The target is the protein component of ribonuclease P from Bacteroidota, part of the enzyme that trims precursor tRNAs. The site spans several β-strands, a neighboring helix and nearby loops, and the binder is an antibody Fv. All structures here are predicted, and every change in binding is a computational model's assessment of those structures, not a measurement.

Target sequence: MRFTFSKDEKLTSSKLFDAIHKEGKTLKSFPFSVRFIDASLEAAVERQIAVVVPKRSIKSAVHRNTLKRQMRELYRLNRHRIKGPSQQQAWSLRYLGNRLNDYAFLEEGFLKLIQSYNTYYEELSSKKLG

Starting Fv: VH: QVQLQQSGPRLVRPSQTLSLTCAISGDSSSIRVYYWSWIRQSPSRGLEWLGRTYLGSSGQNDYAVSVKSRITVNPDTSRNQFTLQLNSVTPEDTALYYCARTPLFLDDGDFDYWGQGTLVTVSS VL: QSALTQPASVSGSPGQSITISCTGTSSDVGEYLPFSWYQQHPDKAPKVLLYDDSKRASGVSSRFSGSKSGNTASLTISGLQAEDQADYHCSSLAYNNAYVFGGGTKLTVL

Predicted starting complex, target first:
Amino acid sequence: MRFTFSKDEKLTSSKLFDAIHKEGKTLKSFPFSVRFIDASLEAAVERQIAVVVPKRSIKSAVHRNTLKRQMRELYRLNRHRIKGPSQQQAWSLRYLGNRLNDYAFLEEGFLKLIQSYNTYYEELSSKKLG
Amino acid sequence: QVQLQQSGPRLVRPSQTLSLTCAISGDSSSIRVYYWSWIRQSPSRGLEWLGRTYLGSSGQNDYAVSVKSRITVNPDTSRNQFTLQLNSVTPEDTALYYCARTPLFLDDGDFDYWGQGTLVTVSS
Amino acid sequence: QSALTQPASVSGSPGQSITISCTGTSSDVGEYLPFSWYQQHPDKAPKVLLYDDSKRASGVSSRFSGSKSGNTASLTISGLQAEDQADYHCSSLAYNNAYVFGGGTKLTVL
């Protein structure tokens, strides 16, 4: 299995960013939060994702770029674990920390976030089957 | 309509374990997609969050640093309840203890349902 | 010692507006983490008024409003009524997934 992050998986639409802001649902597992919506995407992918490291939280541009790279790597290596709906989605993954953290800490937070997301859709799916 | 009903002893001796149970009634089909917490209140410390469990995946728990070495929050989905165990109690653990719920999504609320409260006294 | 600082008490007359502040004092709480507000009458459990800084909980009067600037959250109660006399608590979800509460503010309606 390839763990590459394609251009088709990058969220770049300003309209989708606005929609996420206005209508999104937010899950939190420190040091991350994800805000997401159902959306029709032009590419044939399950979801598009943007990673966000706020300047107000992390002042160093070098540190922000390091965190963004780590967040993209976490997604790329773990997206196969995400068990969402068949409906396409747009995701905004945000770093909540005020400093760098080691990769193991970041990984634990990201995996817990995925588990929370998966459980939600599992429960939603079981209502349909019941 | 969700209701949280607390039970457990109200007097505990120093060095023993404080154990409380919170029973959840109402729409139990959604219990797995909420966070379930224990919060205590005392005149000297005000409201103090102790810890939480997430029943939706693998017993994920978060604990307050001040009690992390002594606390366990145990889910029991088969009985629609969760418990607090606080080991090695001292008189400083005397407080009114609450269980409470938080929605999974931040956009849906915060501690929206609380138990009735249990006053626990730690005394010889 | 609370990471969130509130005034110990505030008072107002029926019909007036009052504001209660809640200020974060450490990197464990901050402007990017949501604040919530709770009302507590004597011998009752706290009741959520506001969450996510300014969103009103279901059934809460529009007389209650919230805002945040930097590390300071504010609860404003307009058109004070006798039943508003209570303790008010702020809270925030800290960086380490721990909730913290302020010390509480006793509101007296004179």

Binder residues are labeled HC (heavy chain) or LC (light chain) and numbered sequentially along each chain; residues without a chain label belong to the target. Each mutant is made from, and compared with, the template: the best design so far, initially the starting Fv.

## Mutant 1: HC V33A

HC V33A is predicted to bind more weakly than the template. In CDR-H1, HC Val33 rests against Glu123 of the target helix, whereas alanine makes no lasting contact, probably because it is too short.

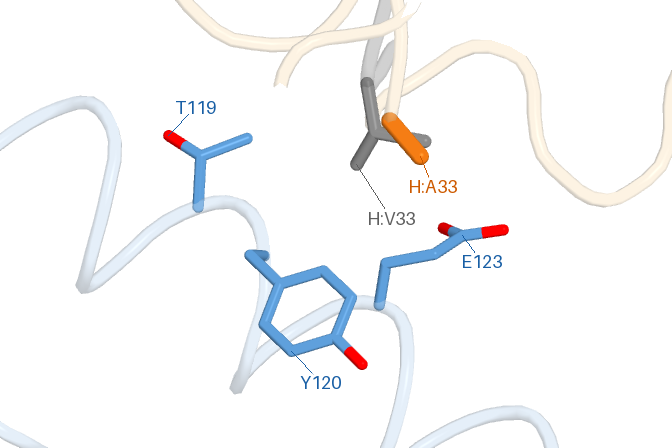
HC V33A near Thr119, Tyr120 and Glu123, with the old side chain in gray, the new one in orange and target residues in blue. Here and below, any dashes link polar atoms that lie close in one sampled model; the text follows the consensus of the predictions, so the two can differ.

## Mutant 2: HC S29D/Y54W/D108S

Predicted affinity decreases with HC S29D/Y54W/D108S. The CDR-H2 tryptophan retains the tyrosine's packing on Ser116 and Thr119 and adds Gln115, while the other two positions are peripheral. In CDR-H3, however, HC Asp107 loses its salt bridge to Arg35 and one hydrogen bond to Thr26, and HC Leu104 leaves Tyr120. These losses may outweigh the gain, but cannot be traced to one mutation.

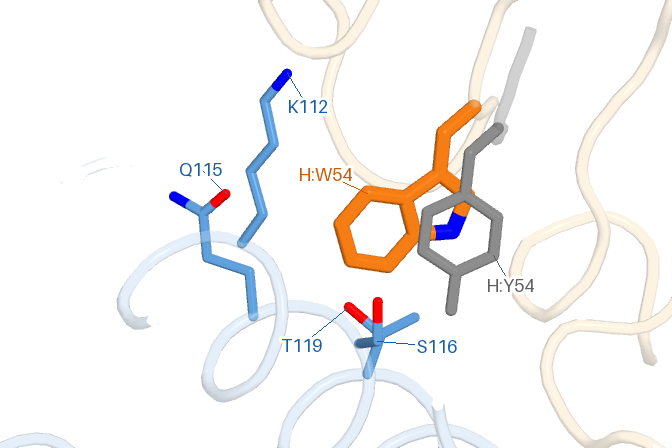
HC Y54W beside Gln115, Ser116 and Thr119.

## Mutant 3: HC R32H, LC S27T

HC R32H with LC S27T is a poorer predicted binder. Histidine still lies against Glu123 but lacks the arginine's salt bridge, and the CDR-L1 threonine only grazes Asn98 and Arg99. HC Gln60 also loses its hydrogen bond to Gln115, so the missing charge is only one possible cause.

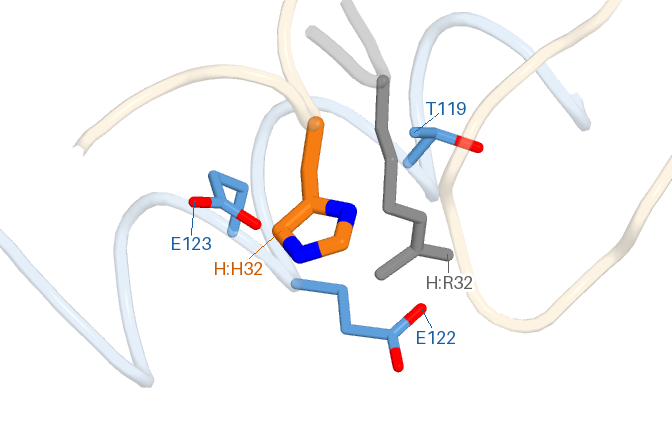
HC R32H with Thr119, Glu122 and Glu123.

## Mutant 4: HC R32G/L106Y, LC N97Y

HC R32G/L106Y with LC N97Y is predicted to diminish binding sharply. In the template, HC Arg32 pairs with Glu123, HC Leu106 forms a backbone hydrogen bond with Thr26, and LC Asn97 bonds to the Phe30 backbone. The mutant cannot be placed reliably on the target, so its contacts are unknown.

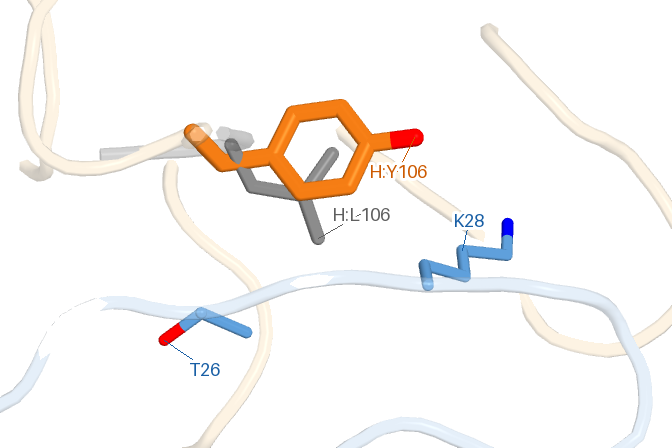
HC L106Y next to Thr26 and Lys28.

## Mutant 5: HC Q60L, LC Y95R

HC Q60L with LC Y95R is predicted to bind more tightly and becomes the template. The CDR-H2 leucine trades a hydrogen bond to Gln115 for packing on Lys112 and Ser116, and HC Ser57 bonds to Gln115 instead. The CDR-L3 arginine stays on Phe30 and exchanges contact with Asn98 for a hydrogen bond to the Leu96 backbone. Either mutation, or both, could supply the gain.

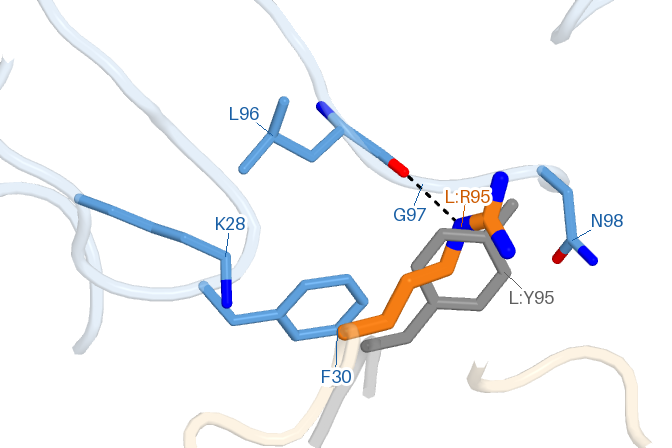
LC Y95R among Phe30, Leu96 and Asn98.

## Mutant 6: LC P34F

LC P34F is predicted to boost binding and is carried forward. The CDR-L1 proline has no persistent contact, whereas phenylalanine reaches Lys28 and Leu96, plausibly covering their nonpolar carbons with its ring. Nearby, LC Glu31 gives up a salt bridge to Arg56 and engages Phe30, Gly97 and the Asn98 backbone. The heavy chain loses some contact with Ser116 and Thr26.

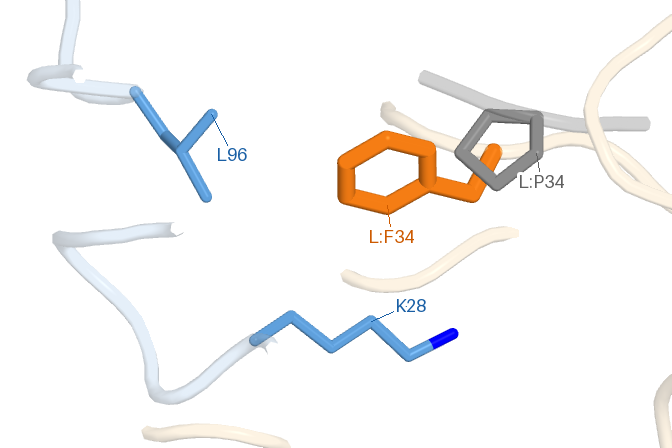
LC P34F with Lys28 and Leu96.

## Mutant 7: HC R32D, LC E31S/N97Y

HC R32D with LC E31S/N97Y is computed to be strongly unfavorable, and no dependable model of the complex emerges. Aspartate could repel Glu123, serine may not reach Asn98, and tyrosine could disrupt the asparagine's hydrogen bonds to Ser29 and Phe30. Mutant 4 shares LC N97Y, but neither mutant isolates it.

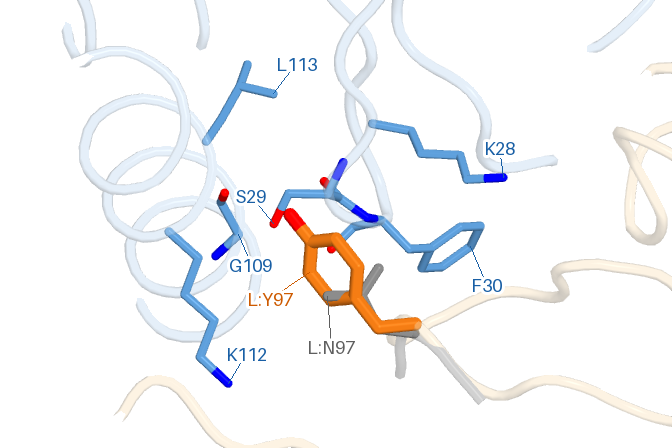
LC N97Y, overlaid on the template's pose, near Lys28, Ser29 and Phe30.

## Mutant 8: HC G59Y/L60Q

HC G59Y/L60Q is predicted to bind much more weakly. HC Leu60 lies along Lys112, Gln115 and Ser116, whereas the restored glutamine and the new tyrosine merely brush Gln115. Lost helix packing is a likely cause, although replacing a flexible glycine with a bulky ring may also matter.

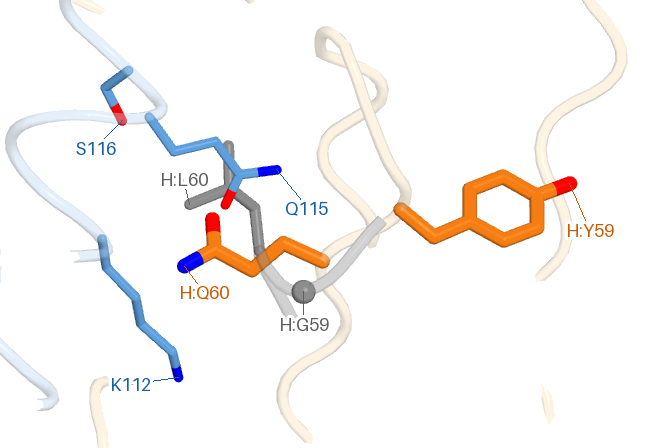
HC G59Y/L60Q beside Lys112, Gln115 and Ser116.

## Mutant 9: HC G59S, LC L33P/L93Y

Predicted affinity increases with HC G59S and LC L33P/L93Y, and all three enter the template. The serine adds a hydrogen bond to Gln115, and the proline keeps contact with Leu96 while releasing Phe30. The CDR-L3 tyrosine retains the leucine's packing on Lys28, extends onto Phe30 and bonds to the backbones of Ser29 and Phe30. LC Tyr99 also gains a hydrogen bond to Lys28. Together these appear to outweigh losses that include the salt bridge between HC Arg32 and Glu123.

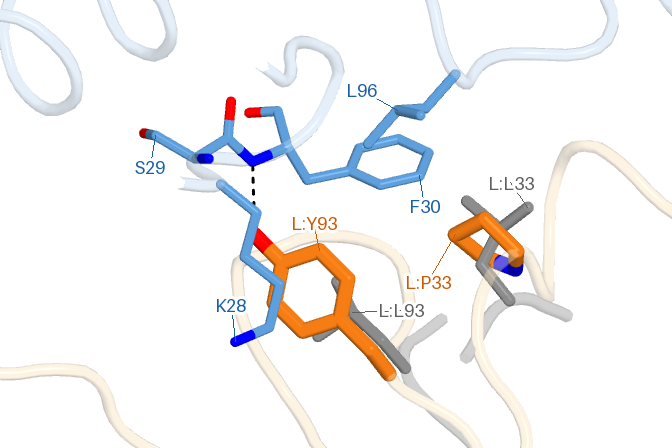
LC L33P/L93Y with Lys28, Ser29, Phe30 and Leu96.

## Mutant 10: HC S59A/L104D, LC Y93L

HC S59A/L104D with LC Y93L is a far poorer predicted binder. The mutations remove the hydroxyl groups facing Gln115 and the Ser29–Phe30 backbone, and put a charge where leucine meets Leu27. Each could be costly, but the modelled complex is too uncertain to show new contacts.

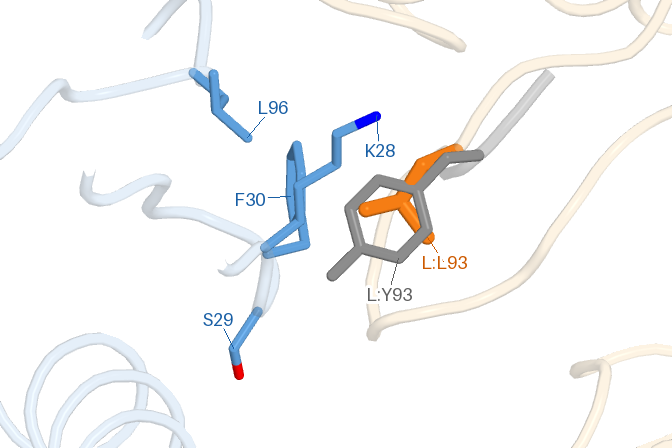
LC Y93L near Lys28, Ser29 and Phe30.

## Mutant 11: LC N97E

With LC N97E alone, predicted affinity decreases steeply. Asparagine sits against Ser29 and bonds to the Phe30 backbone, whereas glutamate holds no stable contact. LC Tyr93 also loses its bonds to the target backbone, and LC Pro33 leaves Leu96. A short amide able to donate a hydrogen bond seems to suit this position, consistent with both mutants carrying tyrosine here.

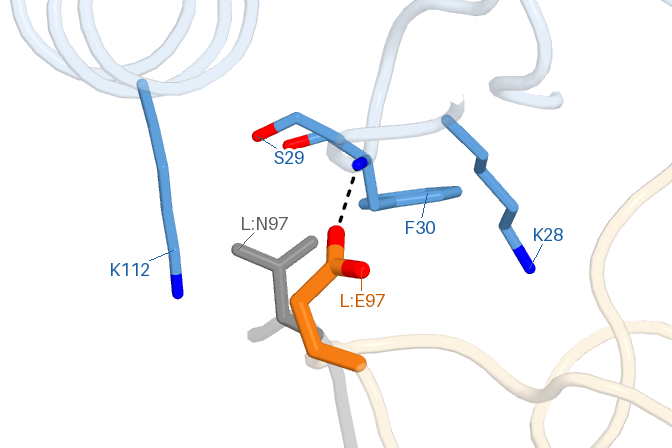
LC N97E beside Ser29, Phe30 and Lys112.

## Mutant 12: HC L104D, LC A94I

HC L104D with LC A94I is predicted to diminish binding greatly. Aspartate still contacts Leu27, but holding a carboxylate against a nonpolar side chain probably carries a desolvation cost. The CDR-L3 isoleucine, like alanine, only skims Phe30. LC Phe34 also leaves Lys28 and LC Tyr93 loses its bond to Ser29, so the aspartate may not be solely responsible.

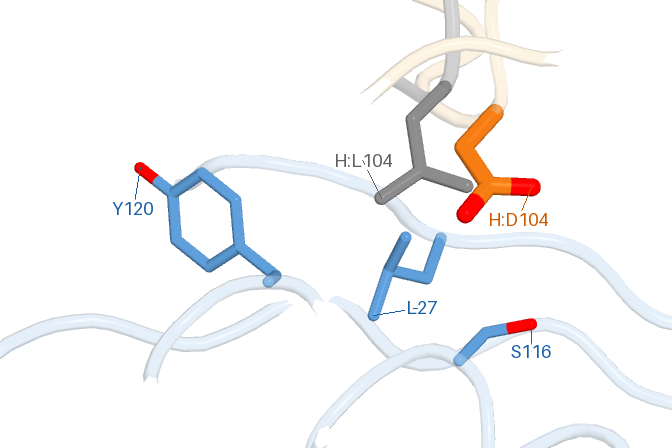
HC L104D with Leu27, Ser116 and Tyr120.

## Mutant 13: HC V33Y, LC E31L

HC V33Y with LC E31L leaves predicted affinity about the same, and the template stands. Tyrosine keeps the contact with Glu123 and adds Tyr120. Leucine forfeits the glutamate's packing on Phe30, its hydrogen bond to the Asn98 backbone and its salt bridge to Arg99. A gain and a loss may cancel, or both may be small.

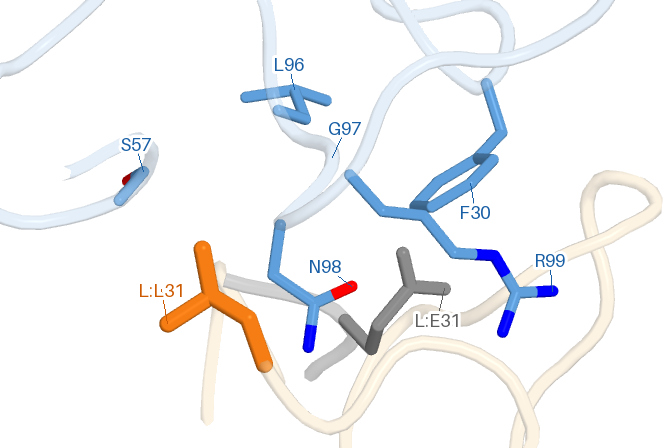
LC E31L near Phe30, Asn98 and Arg99.

## Mutant 14: LC D28L

LC D28L is computed to be roughly neutral and is not retained. The CDR-L1 aspartate makes only glancing contact with Asn98, as leucine does with Arg99, suggesting that this rim position contributes little.

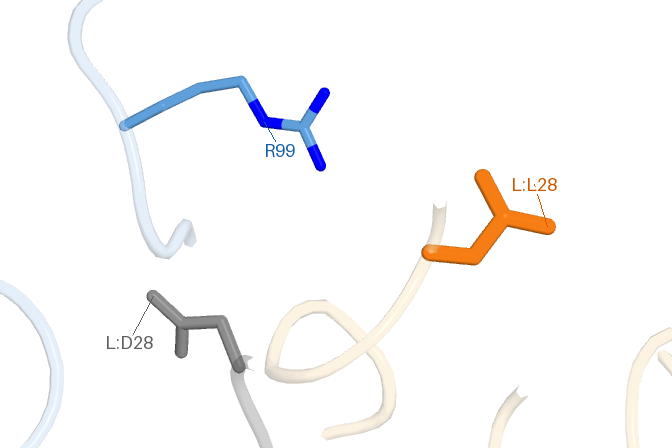
LC D28L beside Arg99, with the template overlaid on the mutant's pose.

## Mutant 15: HC S59T/F105Y

HC S59T/F105Y is predicted to bind far more weakly. Threonine still bonds to Gln115, now through its backbone, and tyrosine meets the same residues as phenylalanine: Lys25, Leu27, Phe36 and Tyr120. The contacts do not explain the drop, although burying a hydroxyl in this largely nonpolar patch is one possibility.

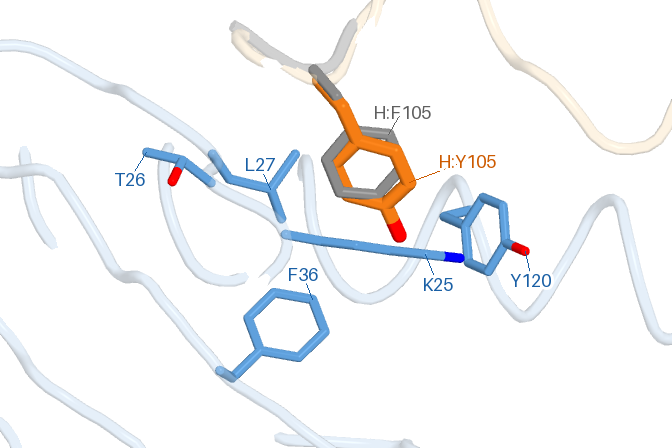
HC F105Y among Lys25, Leu27, Phe36 and Tyr120.

## The resulting interface

Mutant 9 is the best design overall. It carries HC G59S/Q60L and LC L33P/P34F/L93Y/Y95R, and is predicted to bind far more tightly than the starting Fv, with a confidently modelled interface.

Final Fv: VH: QVQLQQSGPRLVRPSQTLSLTCAISGDSSSIRVYYWSWIRQSPSRGLEWLGRTYLGSSSLNDYAVSVKSRITVNPDTSRNQFTLQLNSVTPEDTALYYCARTPLFLDDGDFDYWGQGTLVTVSS VL: QSALTQPASVSGSPGQSITISCTGTSSDVGEYPFFSWYQQHPDKAPKVLLYDDSKRASGVSSRFSGSKSGNTASLTISGLQAEDQADYHCSSYARNNAYVFGGGTKLTVL

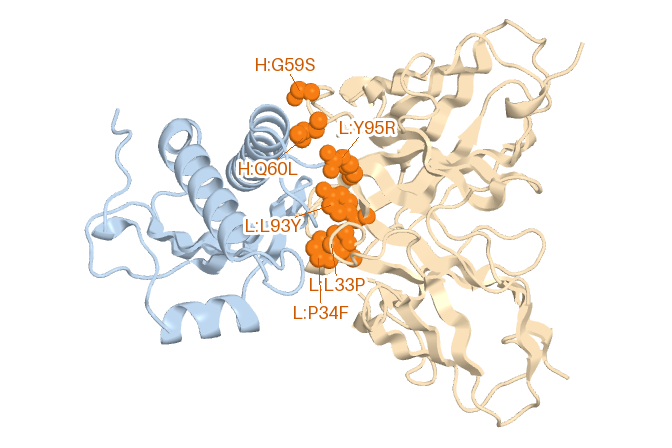
The final complex, with the target in pale blue, the binder in pale orange and side chains that differ from the start as orange spheres.

On the target's strands, the predictions favor a nonpolar core edged by hydrogen bonds to the backbone. HC Leu104 and HC Phe105 cover the patch around Leu27, HC Leu106 pairs with the Thr26 backbone, and HC Asp107 meets the charge of Arg35. The light chain does best with aromatic rings against Lys28, supplied by LC Phe34 and LC Tyr93, and a small amide, LC Asn97, at the Phe30 backbone. LC Arg95 adds packing on Phe30 and a hydrogen bond to Asn101.

Along the helix, the favored combination is a small polar HC Ser59 and a nonpolar HC Leu60 at Gln115, with a side chain larger than alanine at HC position 33 to reach Glu123. Single mutations support the preferences at HC position 33 and LC positions 34 and 97; the rest are inferred from combined mutations and modelled contacts. The predictions argue against charged or polar groups facing Leu27, glutamate or tyrosine in place of LC Asn97, and changes that give up CDR-H2 packing on the helix.